Mutating a minibinder against a Microbispora Asp23/Gls24 family protein

The surface this binder covers is built around an exposed β-strand edge. Beside it lies a largely nonpolar patch, where a tyrosine and a proline-rich loop lead into a helix, and charged side chains flank the site. It belongs to our target, an Asp23/Gls24 family envelope stress response protein from Microbispora.

The target sequence: MSLPAERGTTTISERALTKIVERVVGEEEHVTEPPHVSASLSGMVAAVRCDVTIRYPSPVPRVADEIRERVRRRVRELTGVAVENVDIEVVGLVPEQRSGDERRRRPV

The starting minibinder, 77 residues long: MSAFERFRRAVRRFFREYGADAKRYRMKFVDPAGRSFYVAVEAIRAFADSDRSIRPLYVALLAGSGAPWTATIERRQ

Predicted complex (target, then binder):
């Protein structure tokens, strides 16, 4: 596609961005429940706030850094949006659960 | 007084003084590099009841960083 014939860029909505961030944060190993996410988008720059529940006793500062890095990377990869700020609030700490012989397979 | 004892005393004092209104507050943790995260005070309420539970909380929040964190309390939102 030549430059003069380029279609306009796809503009992502705040709702779509929020859904993407929710998925990305929810995939983190130490996040035990679906997060609550709010996003503010201005052009291709966003600020994000995440309310998360973290598996206790995971080291919270490390988990927060991992979430921020993953959100910034994955959002840029998927949408081109630069996430300028990621505010992480831990709203729950739940103990690591030890189930007996659950048949359920876990991804490696 | 050790850093853990200072943390324990601060947490217990907060819940004694703020009681039911505590759920309106969050703690902000900032490391020397300026990175931060927040913890809703209500999320740690159950840990304040015994030394057995509050020490692992301290470890999870502060000791794993390797550097002194500053913690302040502010209203949520």
């Amino acid at each position: 596609m030549s430059l003069p014939a380029e279609r306009g860029t796809t503009t992502i909505s705040e709702r779509a961005l929020t859904k993407i961030v929710e998925r990305v944060v929810g995939e983190e190993e130490h996040v035990t429940e679906p997060p609550h996410v709010s996003a503010s988008l201005s052009g291709m720059v966003a600020a994000v706030r995440c309310d998360v529940t973290i598996r206790y006793p995971s080291p919270v500062p490390r988990v927060a850094d991992e979430i921020r890095e993953r959100v910034r990377r994955r959002v840029r990869e998927l949408t081109g949006v630069a996430v300028e700020n990621v505010d992480i609030e831990v709203v729950g700490l739940v103990p690591e659960q030890r189930s007996g012989d659950e048949r359920r397979r876990r991804p490696v | 007084m050790s850093a853990f004892e200072r943390f324990r005393r601060a947490v217990r004092r907060f819940f004694r003084e703020y009681g039911a209104d505590a759920k309106r507050y969050r703690m902000k943790f900032v490391d020397p590099a300026g990175r931060s995260f927040y913890v809703a005070v209500e999320a740690i309420r159950a840990f304040a009841d015994s030394d057995r539970s509050i020490r692992p909380l301290y470890v999870a929040l502060l000791a794993g960083s390797g550097a002194p964190w500053t913690a302040t309390i502010e209203r949520r939102q």

Every complex here is a computed model, and every effect on binding is read from the score of its interface, with nothing measured.

At the start, the binder's second strand pairs with the target strand through backbone hydrogen bonds to target Ile88 and Val90. Its second and third helices lie over target Val91, Gly92, Leu93, Tyr56, Pro57 and Val60. Each round makes one mutation in the reference, the best design so far, and is judged against it.

1. What happens when R35K trades one positive side chain for another on the binder's second strand? Predicted affinity stays about the same. Binder Arg35 both rests against target Asp65 and forms a salt bridge with it. Lysine keeps the bridge, gives up the packing and sits near the like charge of target Arg68. Either cation seems able to serve here, and the reference keeps its arginine.

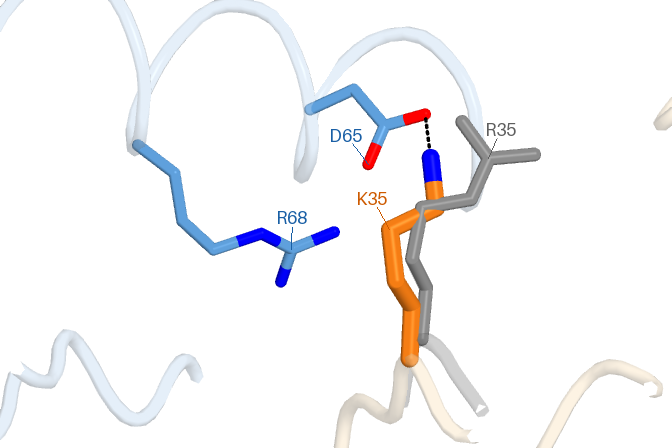
R35K beside target Asp65 and Arg68, with the old side chain in gray, the new one in orange and target residues in blue. Dashes in these pictures mark polar contacts in a single prediction; the text follows the consensus of the predictions, so the two can differ.

2. How does L57V, in the binder's third helix, fare? By the score it is roughly level with the reference, so it is not adopted. The leucine only grazes target Tyr56 and Leu93, whereas valine settles against the Tyr56 ring. A closer contact at one spot need not improve the interface as a whole.

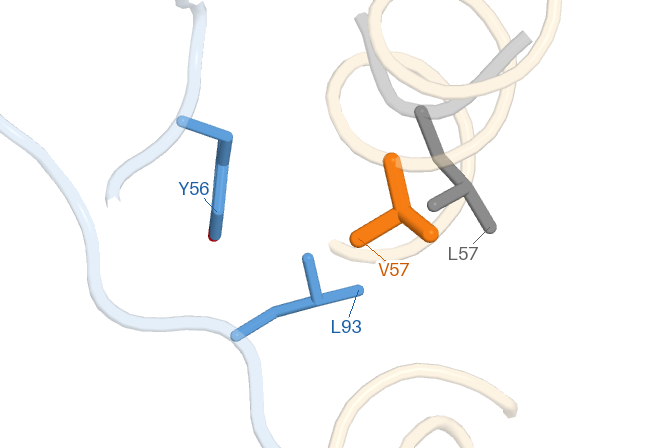
L57V with target Tyr56 and Leu93.

3. And the same exchange one turn along that helix, L61V? This design is predicted to bind far worse. Binder Leu61 lies against target Val60, but valine finds no stable partner, and binder Arg35 also stops packing against target Asp65. Valine is shorter and branches right beside the backbone, so it probably cannot reach the nonpolar patch as leucine does.

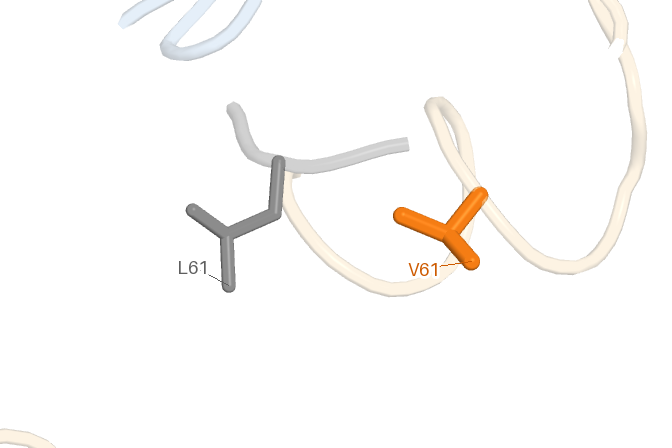
L61V, with the old binder laid onto the new pose and no target residue near enough to draw.

4. What does an aromatic ring do in the binder's second helix, with I44F? It is predicted to diminish binding sharply. Isoleucine and phenylalanine each make only glancing contact with target Leu93, so the contacts do not explain the loss. One possibility is that the ring disturbs the binder's own packing.

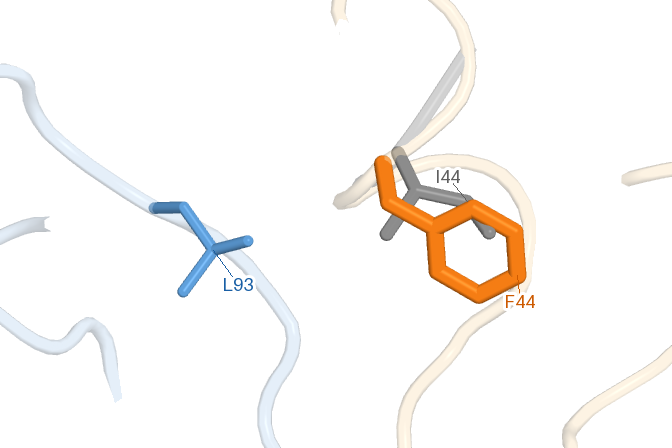
I44F next to target Leu93.

5. Suppose A40G takes a methyl group off the binder's second strand: what follows? Predicted affinity decreases. Glycine preserves the backbone hydrogen bond to target Val90 but loses alanine's contact with target Val91. That small nonpolar contact appears to count, and glycine's flexibility may also make the strand less steady.

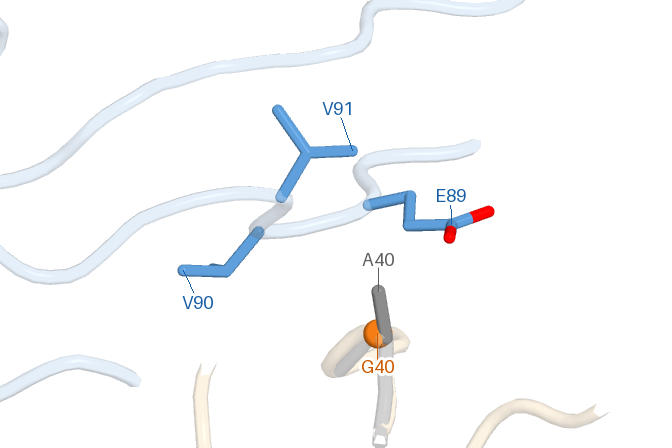
A40G opposite target Glu89, Val90 and Val91.

6. What comes of P56Y, in the binder's third helix? The mutant is inferior by the score. Binder Pro56 leans on the target's Tyr56, and the incoming tyrosine leans on the same residue. The large ring finds no additional partner, though the contacts leave it unclear why it does worse.

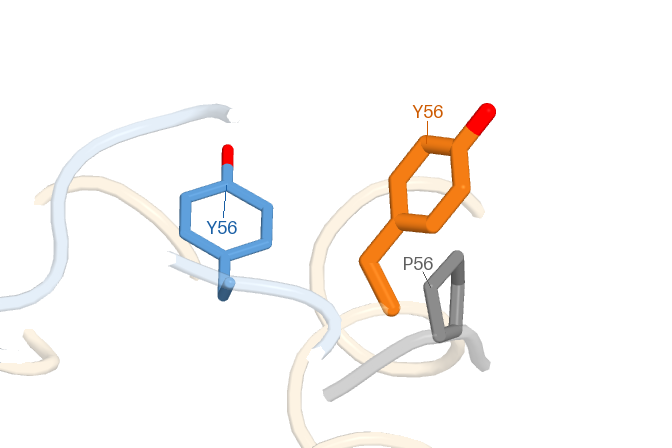
The binder mutation P56Y with the target's Tyr56.

7. Does it matter if L61I swaps the third-helix leucine for its isomer? It does: predicted affinity falls steeply. The packing against target Val60 disappears, and isoleucine merely brushes target Pro61. Since the two isomers are equal in size, this round and round 3 together point to shape. Both replacements are β-branched, which suits a helix less well and seems to put their carbons in the wrong place.

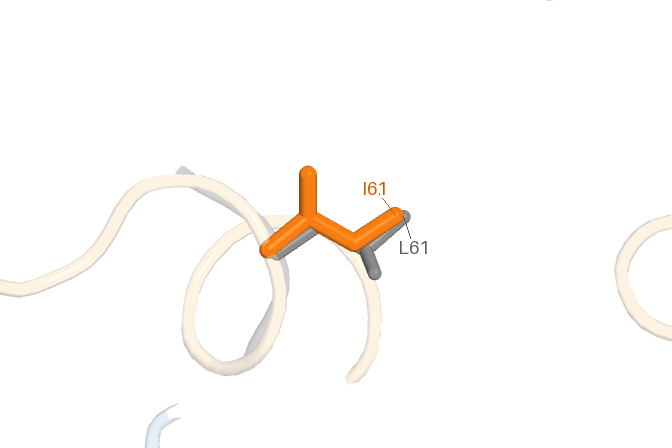
L61I, with the old binder superimposed on the new pose and no target residue within drawing distance.

8. What about the position next door, with A60V? This mutation is predicted to boost binding, and the design becomes the reference. Binder Ala60 touches target Pro57 and shares a backbone hydrogen bond with target Val60. Valine retains both and also reaches target Tyr56. Its extra methyl groups plausibly fill spare room beside the ring, so β-branching is not a handicap everywhere in this helix.

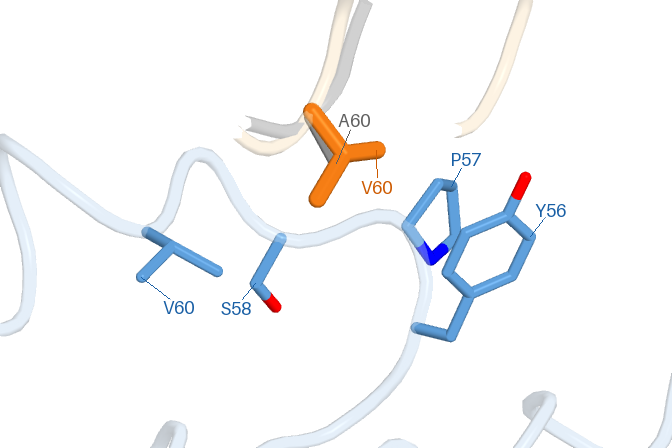
A60V among target Tyr56, Pro57, Ser58 and Val60.

9. With binder Val60 in place, how does P56R compare? It is predicted to bind about as well as the reference, which stays unchanged. Binder Pro56 now only skims target Tyr56; arginine lies more fully against it, and binder Ser65 picks up a contact with target Pro61. Neither brings a clear gain, but proline does not appear essential here.

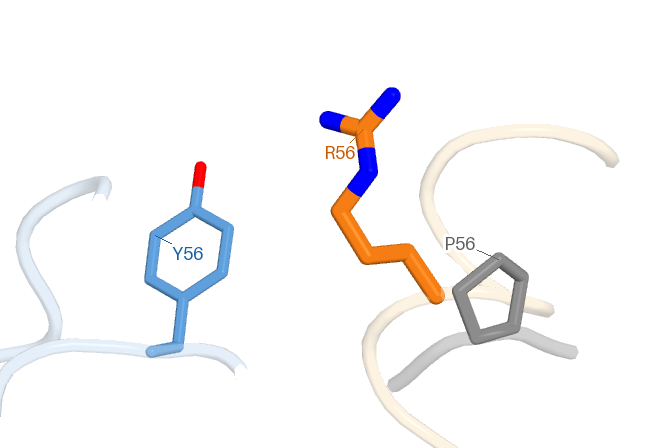
P56R alongside the target's Tyr56.

10. What is the effect of F37V, on the binder's pairing strand? The design is predicted to bind worse. Binder Phe37 covers target Val60, Pro61 and Ala64 at the start of the target helix. Valine keeps the first and last of these and adds target Ile88, but lets go of Pro61. Although valine generally suits strands, a broad ring probably covers this patch more completely.

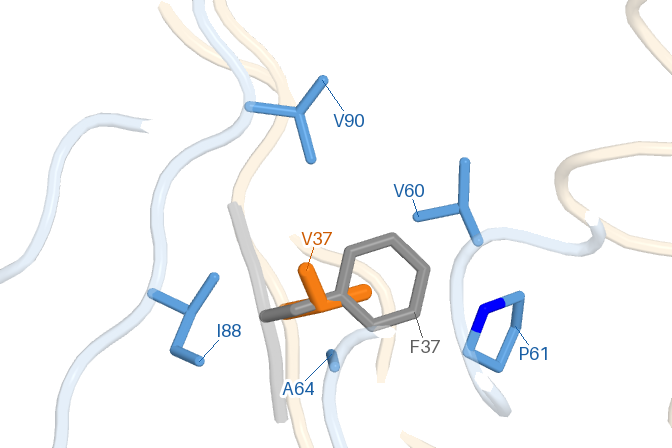
F37V with target Val60, Pro61, Ala64, Ile88 and Val90.

11. How does the second helix respond to F47L? Predicted affinity decreases greatly. Leucine meets target Tyr56 and Leu93, just as binder Phe47 does. Elsewhere, however, the backbone hydrogen bond between binder Val60 and target Val60 is lost, while binder Ser65 comes against target Pro61. This suggests that the ring helps set how the neighboring helix sits on the target.

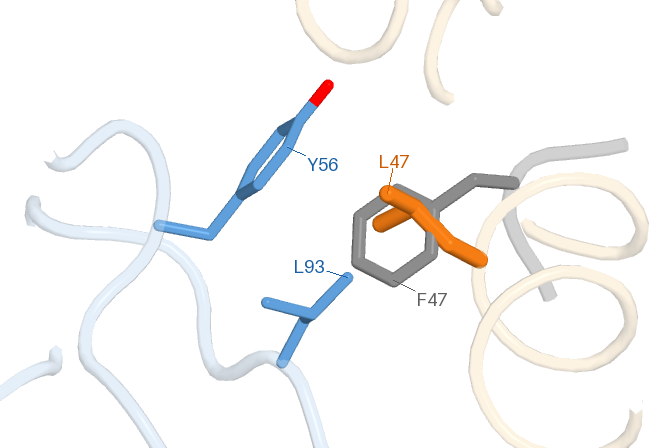
F47L with target Tyr56 and Leu93, the old binder overlaid on the new pose.

12. What if R35A puts a small, neutral residue on the second strand? The result is far inferior by the score. The salt bridge and packing with target Asp65 both vanish, leaving alanine in faint contact with target Arg68. A new bridge from binder Arg76 to target Asp51 does not make up the difference. As lysine is tolerated in round 1, the likely requirement is a positive charge that reaches Asp65.

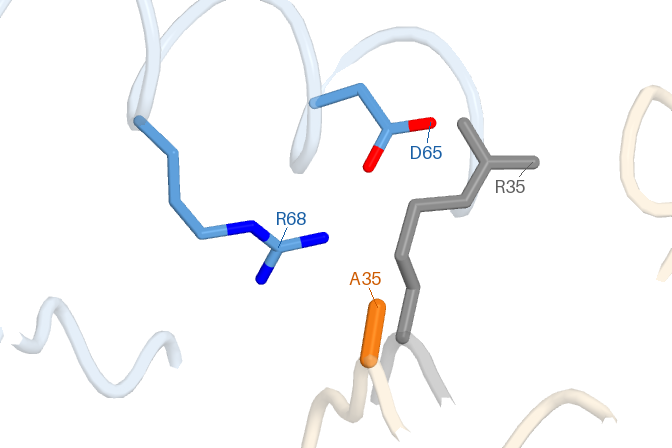
R35A near target Asp65 and Arg68.

13. Where does A43Y, in the second helix, take the design? It is predicted to bind much worse. Binder Ala43 sits against target Val91 and Gly92. Tyrosine keeps those contacts, adds target Leu93 and hydrogen-bonds to that residue's backbone, but the salt bridge from binder Arg26 to target Glu89 breaks. The helix may lie too close to the target to take a ring without shifting the binder.

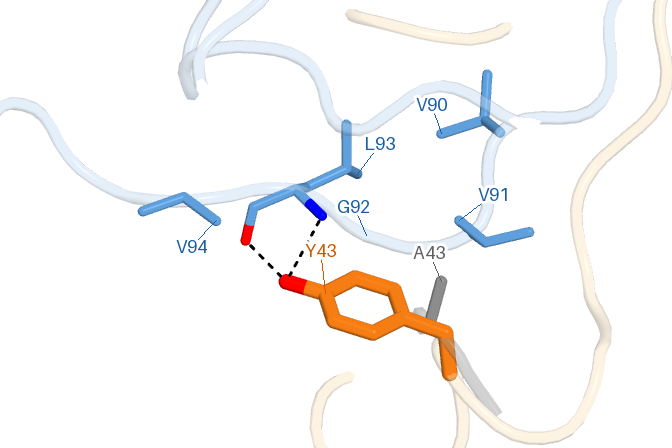
A43Y along target Val90, Val91, Gly92, Leu93 and Val94.

14. And a tyrosine on the pairing strand, V39Y? Predicted binding is greatly diminished. Binder Val39 nestles against target Val90, between the two binder residues that hydrogen-bond to the target strand. The mutant cannot be placed reliably on the target, so its contacts are unknown. Crowding of the paired strands is a reasonable guess, but only a guess.

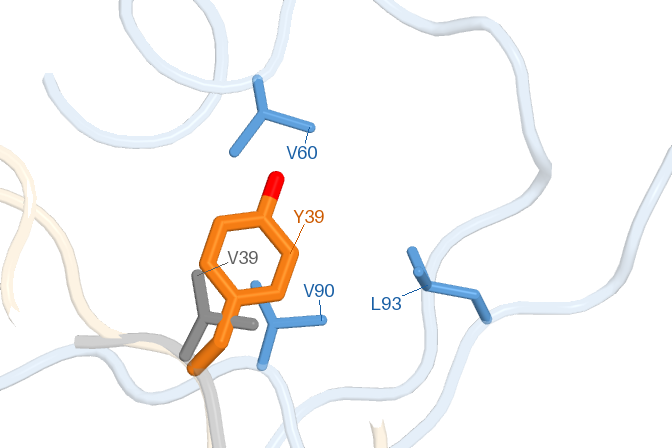
V39Y with target Val60, Val90 and Leu93.

15. How does an aliphatic side chain do at binder position 43, with A43L? By the score, it is far inferior. Leucine extends alanine's contacts with target Val91 and Gly92 to Val90 and Leu93. Binder Tyr38 and Pro56 also gain contacts, with target Asp87 and Tyr56 respectively. Yet binder Val39 comes off target Val90, and binder Phe47 off target Tyr56. As in round 13, bulk here seems to displace established interactions.

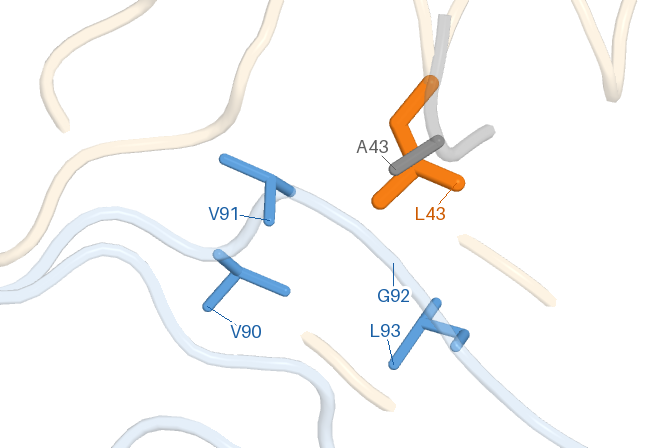
A43L facing target Val90, Val91, Gly92 and Leu93.

16. What does W69H, in a binder loop, bring? Predicted affinity increases, and the mutation joins A60V in the reference. Tryptophan and histidine both rest on target Pro61, and the only new feature is that binder Asp31 approaches target Asp65, a pairing of like charges. These contacts do not account for the gain. Perhaps the smaller, more polar ring is easier to accommodate in this loop.

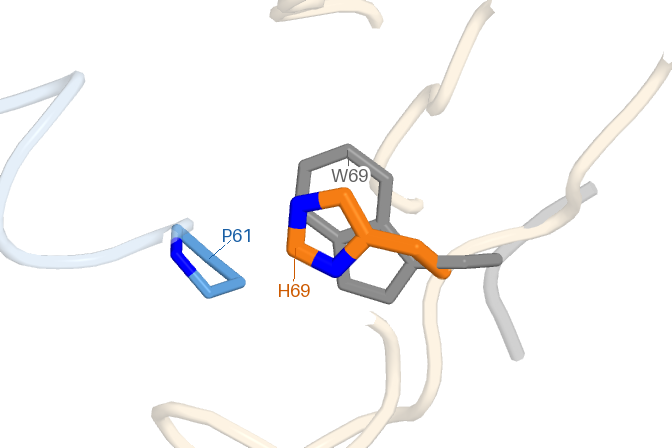
W69H beside target Pro61.

17. How does F37V fare now that binder His69 is present? It is predicted to bind far worse, and the reference keeps Phe37. This time valine retains all of the ring's partners, target Val60, Pro61 and Ala64. Binder Arg26 gains a bridge to target Asp87 and packing with Glu89, binder Arg35 packs against target Asp65, and binder Asp31 no longer sits near that like charge. However, binder Ala43 leaves target Gly92, and the backbone bond between the two Val60 residues is lost. The ring may therefore support the seating of the whole binder.

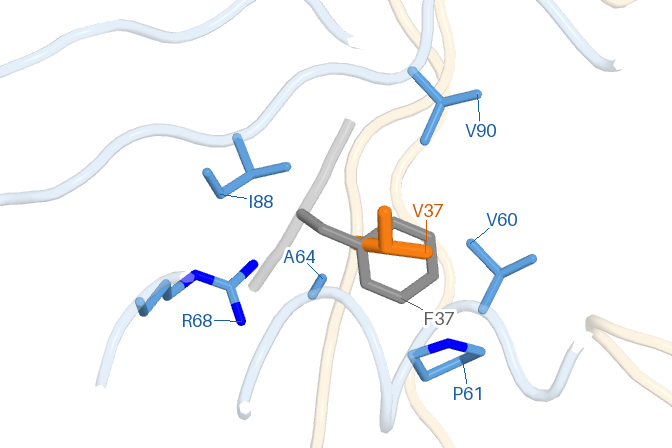
F37V with target Val60, Pro61, Ala64, Arg68, Ile88 and Val90.

The best design overall is A60V+W69H. It is predicted to bind far better than the starting design, and its interface is modelled with confidence.

Its sequence: MSAFERFRRAVRRFFREYGADAKRYRMKFVDPAGRSFYVAVEAIRAFADSDRSIRPLYVVLLAGSGAPHTATIERRQ

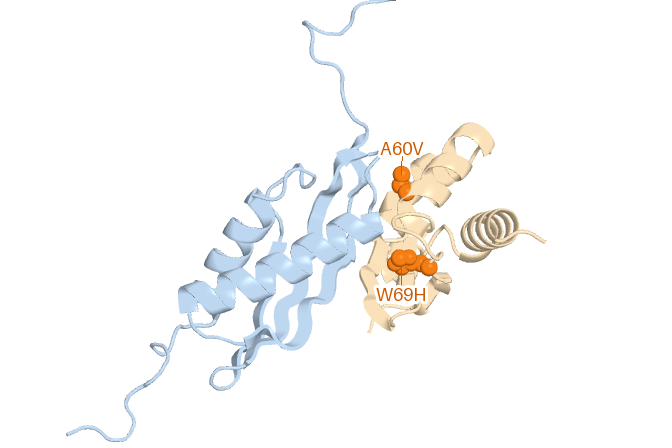
The whole final complex, with the target in pale blue, the binder in pale orange and the side chains of A60V+W69H as orange spheres.

So what does this target want from a binder? The predictions favor a paired strand, with binder Tyr38 and Ala40 supplying backbone hydrogen bonds to target Ile88 and Val90, and binder Val39 and Ala40 offering compact nonpolar side chains. Around it they favor aromatic rings at binder positions 37 and 47, the first over the start of the target helix and the second across target Tyr56 and Leu93. Binder position 61 does best with leucine reaching target Val60, position 60 with valine against target Tyr56 and Pro57, and position 69 with histidine on target Pro61. Binder position 35 calls for arginine or lysine opposite target Asp65. Binder Arg26 and Arg76 bridge to target Glu89, though no round tests them directly.

The predictions disfavor added bulk at binder positions 39, 43 and 44, tyrosine at 56, glycine at 40, β-branching at 61, loss of the charge at 35, and smaller aliphatic stand-ins for Phe37 or Phe47. Above all, they favor side chains that fit the existing pose, since contacts gained at one spot can cost more important ones elsewhere.